The starting design was a 66-residue minibinder set against 8-oxo-dGTP diphosphatase from Pseudomonadota.

Target: MIEVVAAIIFIEDKILCLKRGYSKYDYVSFKYEFPGGKVKDNESYVDALIREIQEELSIDIIIQKKFKTITHSYSDFIVKLHSYVCKTKDFNGELYEHTDYKLLKINDLKSLNWLEADLPLIDDIITEYGD

Starting binder: QFSKPFSQLGFDVLQQRRGKSPEELAAIFRRLLRENGLYSEAEEITPENVNAKLDEVKQDFIDSIR

Co-folded model of the target and the binder:
Amino acid sequence: MIEVVAAIIFIEDKILCLKRGYSKYDYVSFKYEFPGGKVKDNESYVDALIREIQEELSIDIIIQKKFKTITHSYSDFIVKLHSYVCKTKDFNGELYEHTDYKLLKINDLKSLNWLEADLPLIDDIITEYGD
Amino acid sequence: QFSKPFSQLGFDVLQQRRGKSPEELAAIFRRLLRENGLYSEAEEITPENVNAKLDEVKQDFIDSIR
């Protein structure tokens, strides 16, 4: 089982969405995702989230609450994504690992080509925060 | 290590690996490789090596997710 944390980062009423770079696996190549990454051994979810956001974006965030845990099953392994609602004032950081970003209102989120594994999370965000 | 088409097809076979023999998996992987023009790669797949090849693709994919 692989555990991943992700930050749903609000800047006012918009969410920061990041575009992955090239991968030889079409399932993930140039897909959109929320910033985050794998939890290390002996690391709390919150510590992993803060670390990954610094590594990927060099910004400070305020973690407001745990949102949802989404489980995605592959044949031989399972990925659990632990998402957190976060905020920051603006995006003054860098894209160290991603090729692009978008700031989108909730109801525009489905315009992006998301990782397939993240689609249930997008649906949940729209349900909770959408008009 | 592996080319994009090899890795992509290997991942597709990996997703259906449960409950299949090495002979079945090798046959499926060879067929997909040949259908996609990877003839020399298909000839390298055997029942004896197919699970090791799929394990390499699995780890490569895990390393590529976040």
């Amino acid at each position: 089982m692989i555990e991943v944390v992700a930050a749903i980062i609000f800047i006012e009423d918009k969410i920061l969405c990041l575009k992955r770079g090239y991968s030889k696996y079409d399932y993930v190549s140039f897909k959109y995702e929320f910033p985050g990454g794998k939890v290390k051994d002996n690391e709390s979810y919150v510590d992993a989230l803060i670390r990954e956001i610094q590594e990927e974006l060099s910004i400070d965030i305020i973690i407001q609450k745990k949102f949802k845990t989404i489980t995605h099953s592959y044949s031989d392994f399972i990925v659990k994504l632990h998402s957190y609602v976060c905020k920051t004032k603006d995006f003054n950081g860098e894209l160290y690992e991603h090729t692009d970003y978008k700031l989108l209102k909730i109801n525009d989120l489905k315009s992006l080509n998301w990782l397939e594994a993240d689609l249930p999370l997008i649906d949940d965000i729209i349900t909770e925060y959408g008009d | 290590q592996f080319s994009k088409p090899f890795s992509q097809l290997g991942f597709d076979v990996l997703q259906q690996r449960r409950g299949k023999s090495p002979e079945e998996l090798a046959a499926i992987f060879r067929r997909l490789l040949r259908e996609n023009g990877l003839y020399s790669e298909a000839e390298e797949i055997t029942p004896e090596n197919v699970n090791a090849k799929l394990d390499e693709v699995k780890q490569d994919f895990i390393d590529s997710i976040r």

All structures and binding effects described here came from prediction, not measurement.

The binder lay with helices 1 and 4 against two target segments, Lys24 to Val28 and Tyr74 to Phe77. Its Phe11 and Phe61 met their aromatic rings, while its Lys4, Arg17 and Asp60 formed salt bridges with target Asp26, Asp76 and Lys24, respectively. Every swap below was in the binder, and each variant was compared with the parent sequence, the best design up to that point.

## Variant 1

Phenylalanine 11 to alanine came with leucine 14 to tyrosine. Phe11 had rested on target Tyr25, Tyr27 and Tyr74, while Leu14 grazed Ser75 and Asp76. The pair was expected to lower affinity. No reliable pose emerged to explain why, and the parent stayed.

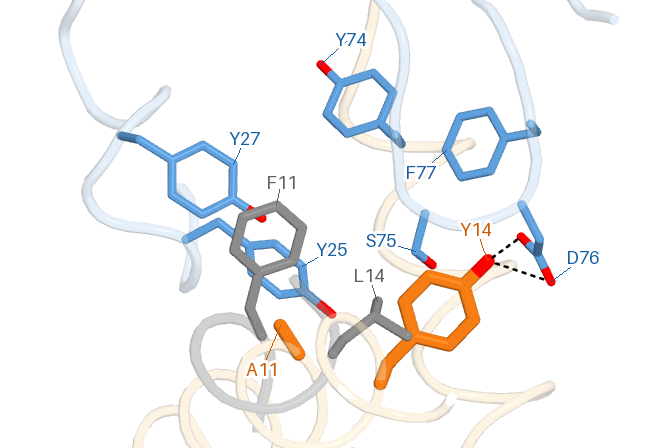
Phenylalanine 11 to alanine and leucine 14 to tyrosine near target Tyr25, Tyr27 and Tyr74 to Phe77, with old side chains gray, new ones orange and target residues blue. In every panel, a dashed line is a polar contact in that particular model; the discussion ignores those that don't recur across predictions.

## Variant 2

The swaps were isoleucine 65 to leucine and arginine 66 to leucine. Both old residues had hydrogen-bonded through their backbones to target Lys38, and Arg66 formed salt bridges with Glu33 and Asp118. The variant plausibly bound better in the model and became the parent. Leu65 packed against target Tyr74 and Leu115, and Leu66 against Ile2, suggesting that nonpolar burial outweighed the lost salt bridges.

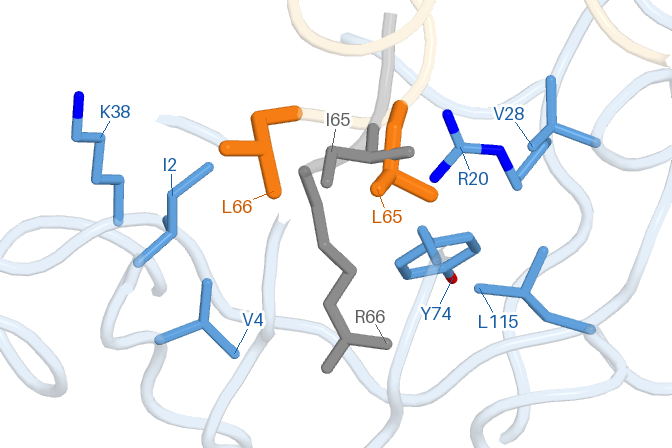
Isoleucine 65 and arginine 66 to leucine, near target Ile2, Tyr74 and Leu115.

## Variant 3

Glutamine 8 to phenylalanine replaced a hydrogen bond partner of target Asp26, and leucine 66 to arginine replaced the residue on Ile2. Predicted binding shifted very unfavorably. The binder moved, with Phe8 reaching target Tyr27 and Arg66 regaining Glu33 and Asp118. Those salt bridges apparently could not repay the packing lost on Lys24 and Tyr25.

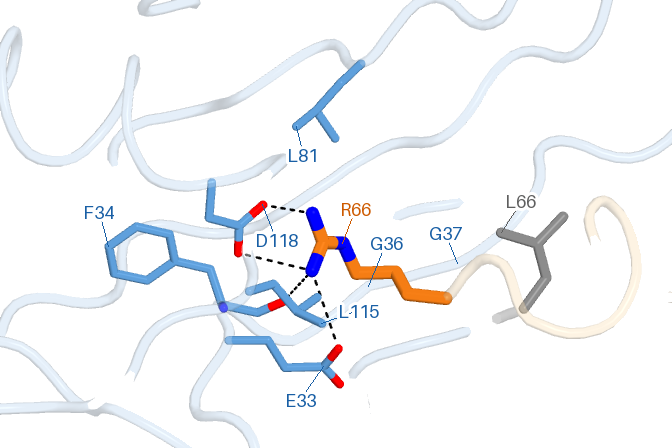
Leucine 66 to arginine, near target Glu33, Phe34 and Asp118.

## Variant 4

Serine 7 to arginine accompanied phenylalanine 11 to tryptophan. Both old residues had touched target Tyr25, and Ser7 also met Lys24. On this prediction, the pair would make binding much weaker. Arg7 brought positive charge close to target Lys24, and Trp11 left Tyr25 for Tyr74 and Phe77. Repulsion or excess bulk could have been responsible.

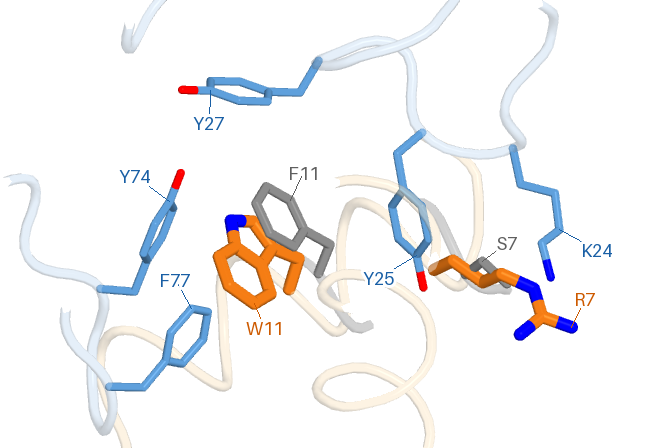
Serine 7 to arginine and phenylalanine 11 to tryptophan, near target Lys24, Tyr25 and Phe77.

## Variant 5

Next came glutamine 8 to tyrosine and glutamine 15 to tryptophan. Gln8 had bonded to target Asp26, and Gln15 had contacted Tyr74 and Ser75. Affinity was expected to fall sharply. The binder could not be placed with confidence, so crowding by the two rings remained a guess.

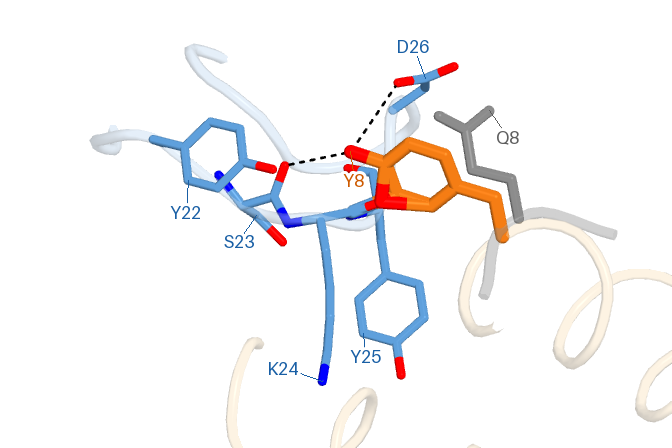
Glutamine 8 to tyrosine, near target Lys24, Tyr25 and Asp26.

## Variant 6

This variant carried arginine 18 to leucine and lysine 58 to arginine. Arg18 had skimmed target Ser75, and Lys58 lay on Asp76 and Phe77. The modelled binder plausibly bound worse. Leu18 found no lasting partner, while Arg58 kept its packing and added a salt bridge to target Asp76. The contacts did not explain the decline.

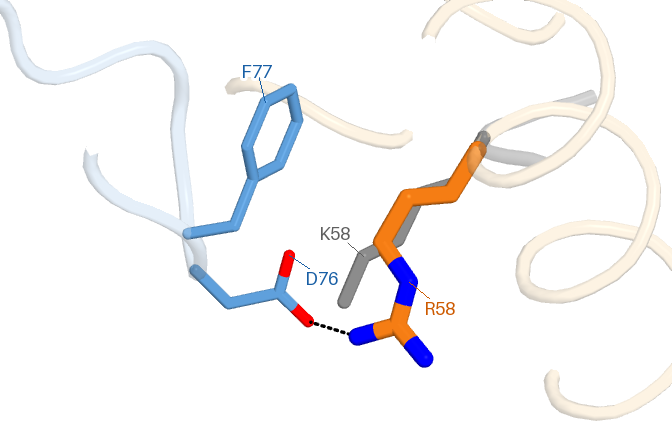
Lysine 58 to arginine, beside target Asp76 and Phe77.

## Variant 7

Phenylalanine 2 to alanine was paired with phenylalanine 61 to methionine. Phe2's backbone had bonded to target Lys24, and Phe61 sat among Tyr25, Tyr27, Val28, Tyr74 and Phe77. Computed binding shifted far downward. Ala2 disengaged, and Met61 packed only on target Tyr25 and Phe77. A flexible chain probably filled this aromatic hollow less well than a ring, though binder Lys4 also lost its contacts.

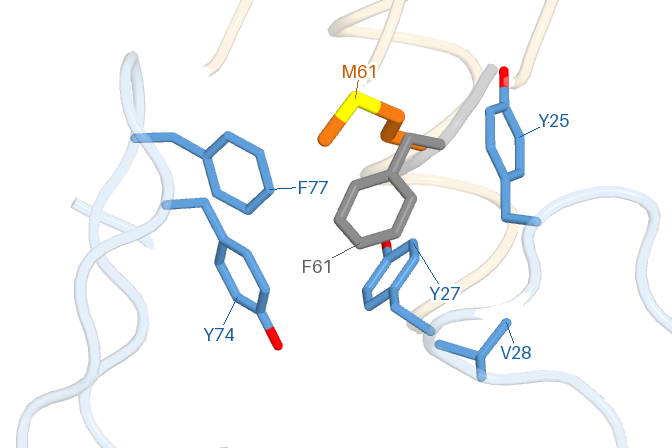
Phenylalanine 61 to methionine, among target Tyr25, Tyr27, Val28, Tyr74 and Phe77.

## Variant 8

The swaps were phenylalanine 2 to methionine and valine 57 to glutamate, where the old backbones had bonded to target Lys24 and Tyr25, respectively. The prediction was for much weaker binding. Glu57 added a hydrogen bond to target Tyr25, but Met2 disengaged and binder Lys4 again lost its salt bridge to Asp26. A loosened N-terminus or a partly buried carboxylate may have been costly.

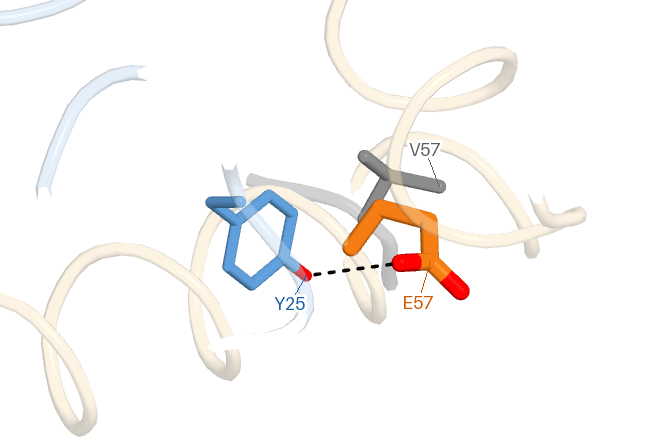
Valine 57 to glutamate, beside target Tyr25.

## Variant 9

Glutamine 15 to methionine came with valine 57 to isoleucine. Gln15 had contacted target Tyr74 and Ser75, and Val57 bonded to Tyr25. The pair was expected to raise affinity and was carried forward. Met15 lay on target Tyr74, Ile57 packed on Tyr25, and binder Lys58 gained a salt bridge to Asp76. More nonpolar surface likely suited the two tyrosines.

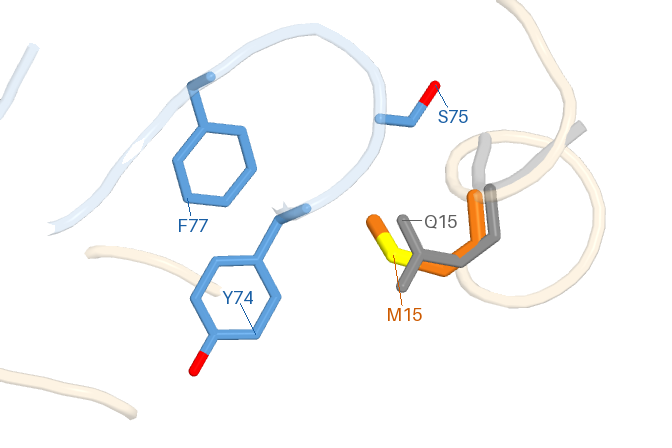
Glutamine 15 to methionine, near target Tyr74, Ser75 and Phe77.

## Variant 10

Glutamine 8 to lysine joined phenylalanine 11 to histidine. Gln8 had bonded to the backbone of target Asp26, and Phe11 spanned Tyr25 and Tyr27. The model suggested much worse binding. Lys8 traded the backbone bond for a salt bridge to Asp26, and His11 touched only Tyr25. The ion pair was perhaps poor compensation for putting a polar ring against the target's tyrosines.

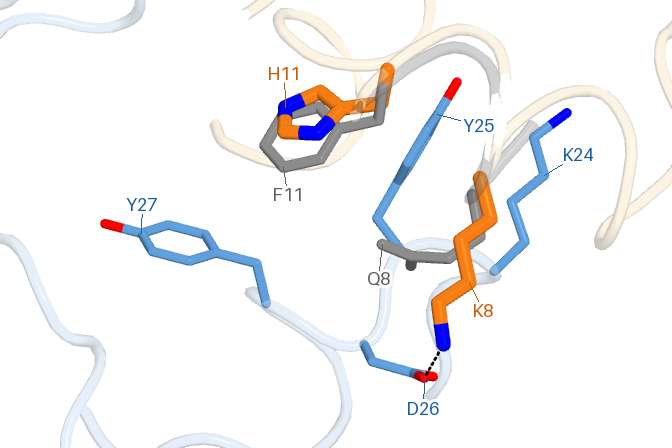
Glutamine 8 to lysine and phenylalanine 11 to histidine, near target Tyr25, Asp26 and Tyr27.

## Variant 11

Phenylalanine 11 to alanine and leucine 14 to tyrosine returned, in a parent now altered at positions 15, 57, 65 and 66. Phe11 had lain on target Tyr25 and Tyr27, while Leu14 brushed Ser75 and Asp76. Predicted binding shifted favorably, and this became the parent.

Ala11 still reached both target tyrosines. Tyr14 packed along target Ser75 to Phe77 and hydrogen-bonded to Tyr74, Ser75 and Asp76, while binder Asp12 and Met15 gained Tyr27. Alanine may have let helix 1 settle closer as tyrosine gripped the loop. The contrast with variant 1 suggested that the pair depended on the intervening swaps.

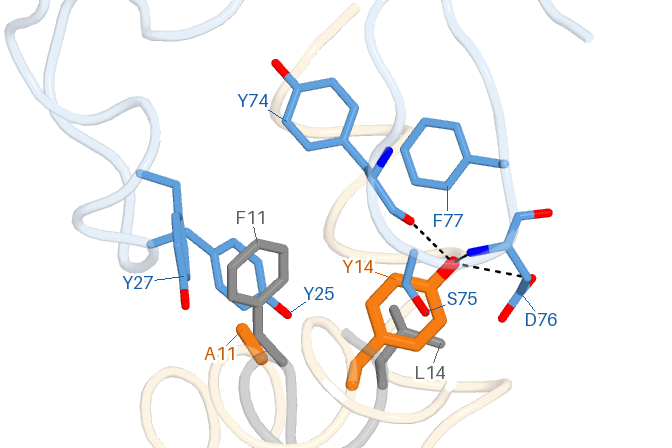
Phenylalanine 11 to alanine and leucine 14 to tyrosine, near target Tyr25, Tyr27 and Tyr74 to Phe77.

## Variant 12

Alanine 11 to proline and methionine 15 to isoleucine replaced residues covering target Tyr25, Tyr27 and Tyr74. On this prediction, they would weaken binding greatly. No trustworthy pose was found. Proline lacks the amide hydrogen that a helix needs and may have distorted helix 1.

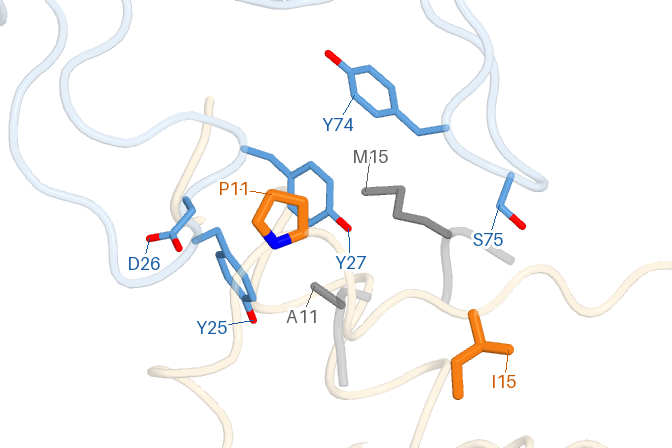
Alanine 11 to proline and methionine 15 to isoleucine, overlaid on the parent's pose near target Tyr25, Tyr27 and Tyr74.

## Variant 13

Aspartate 12 to proline came with leucine 66 to arginine. Asp12 had hydrogen-bonded to target Tyr27, and Leu66 rested on Ile2. Affinity was expected to drop steeply. The binder shifted, Pro12 held no contact, and Arg66 only grazed target Glu33 and its surroundings. Helix strain and the lost Ile2 packing were both plausible causes.

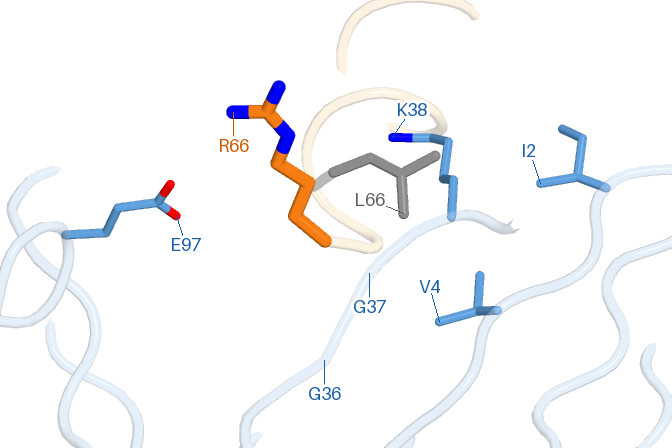
Leucine 66 to arginine, near target Ile2, Val4 and Lys38.

## Variant 14

The swaps were glutamine 8 to asparagine and phenylalanine 61 to tyrosine. Gln8 had touched target Asp26 and Tyr27, and Phe61 filled the aromatic hollow. The modelled variant plausibly bound far worse. Asn8 bonded to the target backbone at Lys24 and Asp26 but lost Tyr27, and Tyr61 lost Tyr74 and Phe77. The added hydroxyl may have fitted poorly, though the shorter amide could share the blame.

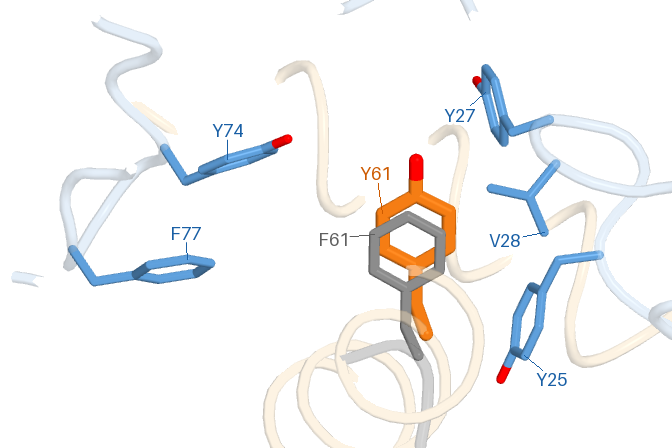
Phenylalanine 61 to tyrosine, among target Tyr25, Tyr27, Val28, Tyr74 and Phe77.

## Variant 15

Glutamine 8 to tyrosine accompanied aspartate 60 to methionine. Gln8 had contacted target Asp26 and Tyr27, while Asp60 formed a salt bridge with Lys24 and a hydrogen bond with Tyr25. Computed binding shifted very unfavorably. The pose was uncertain, but removing two polar anchors to one loop was a likely cause.

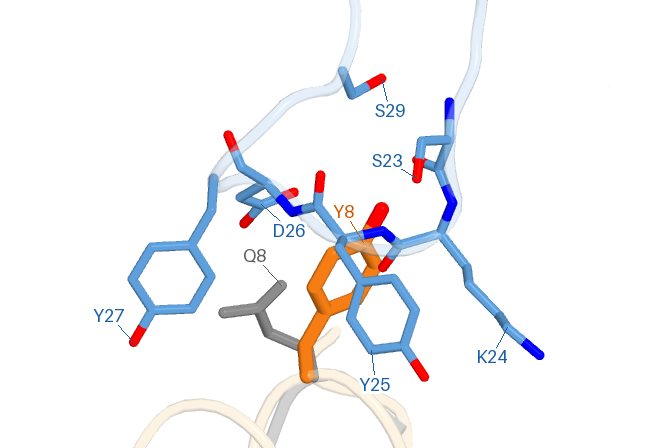
Glutamine 8 to tyrosine, overlaid on the parent's pose near target Lys24 to Tyr27.

## Variant 16

Aspartate 60 to valine and leucine 66 to valine replaced the partners of target Lys24 and Tyr25, and of Ile2, respectively. The prediction was for much weaker binding, with no dependable pose. Valine could not reproduce aspartate's polar bonds and may have been too short at position 66.

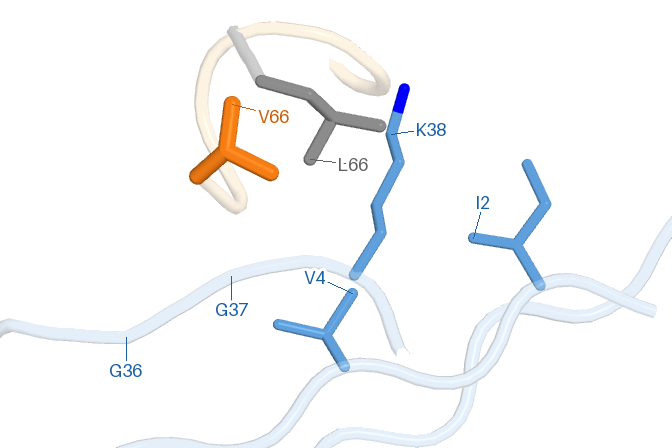
Leucine 66 to valine, near target Ile2, Val4 and Lys38.

## Variant 17

Phenylalanine 61 to isoleucine came with isoleucine 62 to glutamate. Phe61 had occupied the hollow, and Ile62 lay on target Ile2 and Phe77. Affinity was expected to fall substantially. No convincing pose resulted, perhaps because a ring was removed and a charge introduced on the same nonpolar patch.

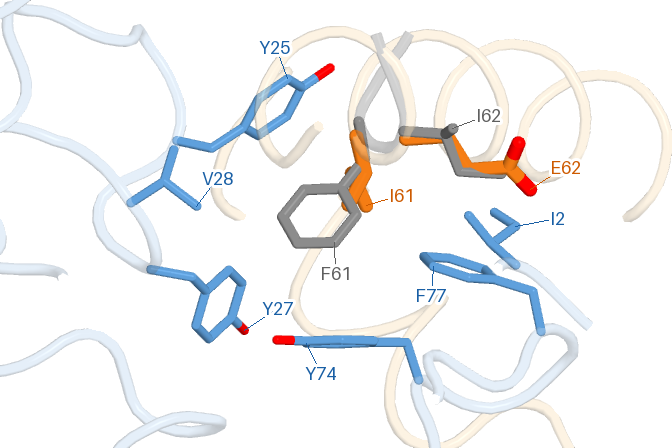
Phenylalanine 61 to isoleucine and isoleucine 62 to glutamate, near target Ile2, Tyr25, Tyr74 and Phe77.

## Variant 18

Glutamine 8 to asparagine was combined with aspartate 12 to leucine. Both old residues had touched target Tyr27, and Gln8 also bonded to Asp26. The model pointed to far worse binding. Asn8 bonded to the target backbone at Lys24 and Asp26, Leu12 held nothing steadily, and binder Tyr14 lost bonds to Tyr74 and Ser75. Releasing target Tyr27 may have unseated helix 1.

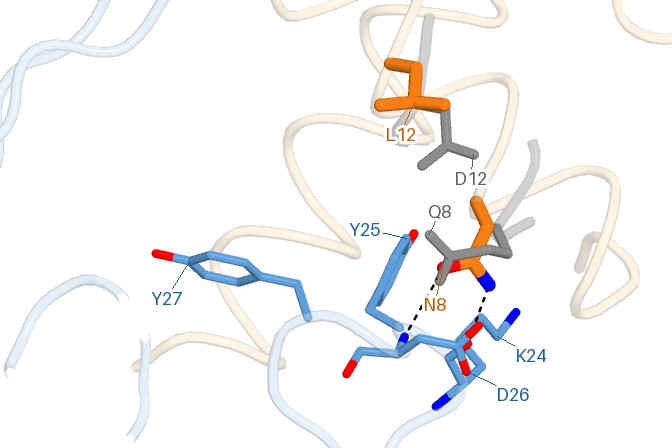
Glutamine 8 to asparagine and aspartate 12 to leucine, near target Lys24 to Tyr27.

## Variant 19

The swaps were alanine 11 to isoleucine and methionine 15 to valine. Ala11 had touched target Tyr25 and Tyr27, and Met15 spanned Tyr27 and Tyr74. Predicted binding shifted sharply downward. Ile11 kept both contacts, but Val15 lost target Tyr74, and binder Lys58 lost its salt bridge to Asp76. Valine was probably too short, and two β-branched residues may have strained the helix.

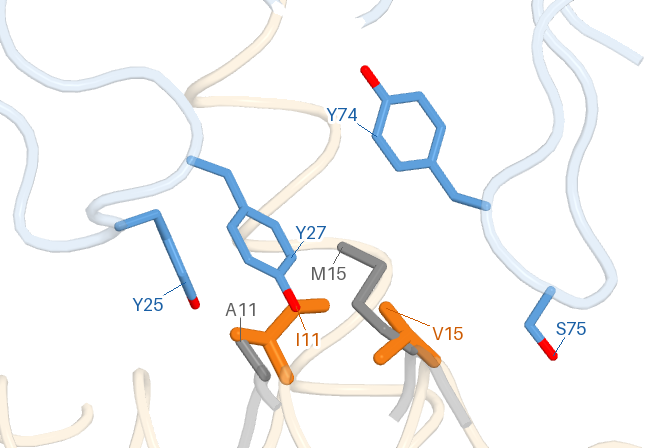
Alanine 11 to isoleucine and methionine 15 to valine, near target Tyr25, Tyr27 and Tyr74.

## What the target wanted

Variant 11 was the best overall, with a confidently modelled interface and predicted binding far better than the start. It carried the new residues Ala11, Tyr14, Met15, Ile57, Leu65 and Leu66.

Final binder: QFSKPFSQLGADVYMQRRGKSPEELAAIFRRLLRENGLYSEAEEITPENVNAKLDEIKQDFIDSLL

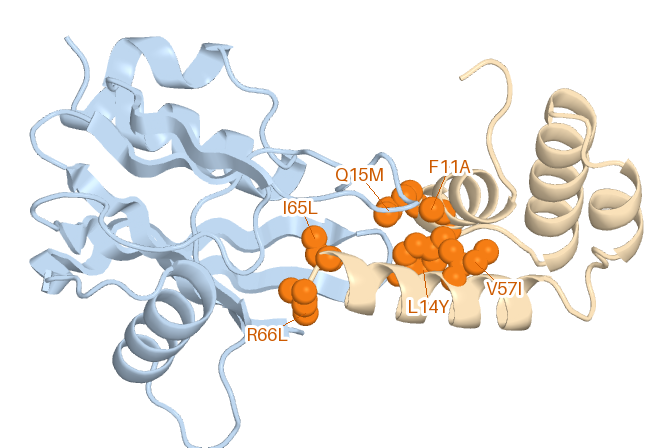
The final complex, target pale blue and binder pale orange, with side chains that differ from the start as orange spheres.

Because swaps came in pairs, individual preferences remained inferences. On helix 4 and the tail, the predictions favored a nonpolar core: Phe61 among the target's aromatic rings, Ile62 and Leu66 on target Ile2, and Leu65 against target Tyr74, Phe77 and Leu115. On helix 1 they favored a long, flexible Met15 between target Tyr27 and Tyr74 and, once the other swaps were present, a small Ala11 together with Tyr14 along target Ser75 to Phe77.

Around this core they favored well-placed polar groups: binder Gln8 at the backbone of target Asp26, Asp12 at Tyr27, Asp60 at Lys24 and Tyr25, and Arg17 and Lys58 at Asp76. They disfavored variants with proline in helix 1, β-branching at position 15, positive charge beside target Lys24, or any tested replacement of binder Gln8, Asp60 or Phe61. Giving up nonpolar packing for an extra salt bridge did not improve predicted binding.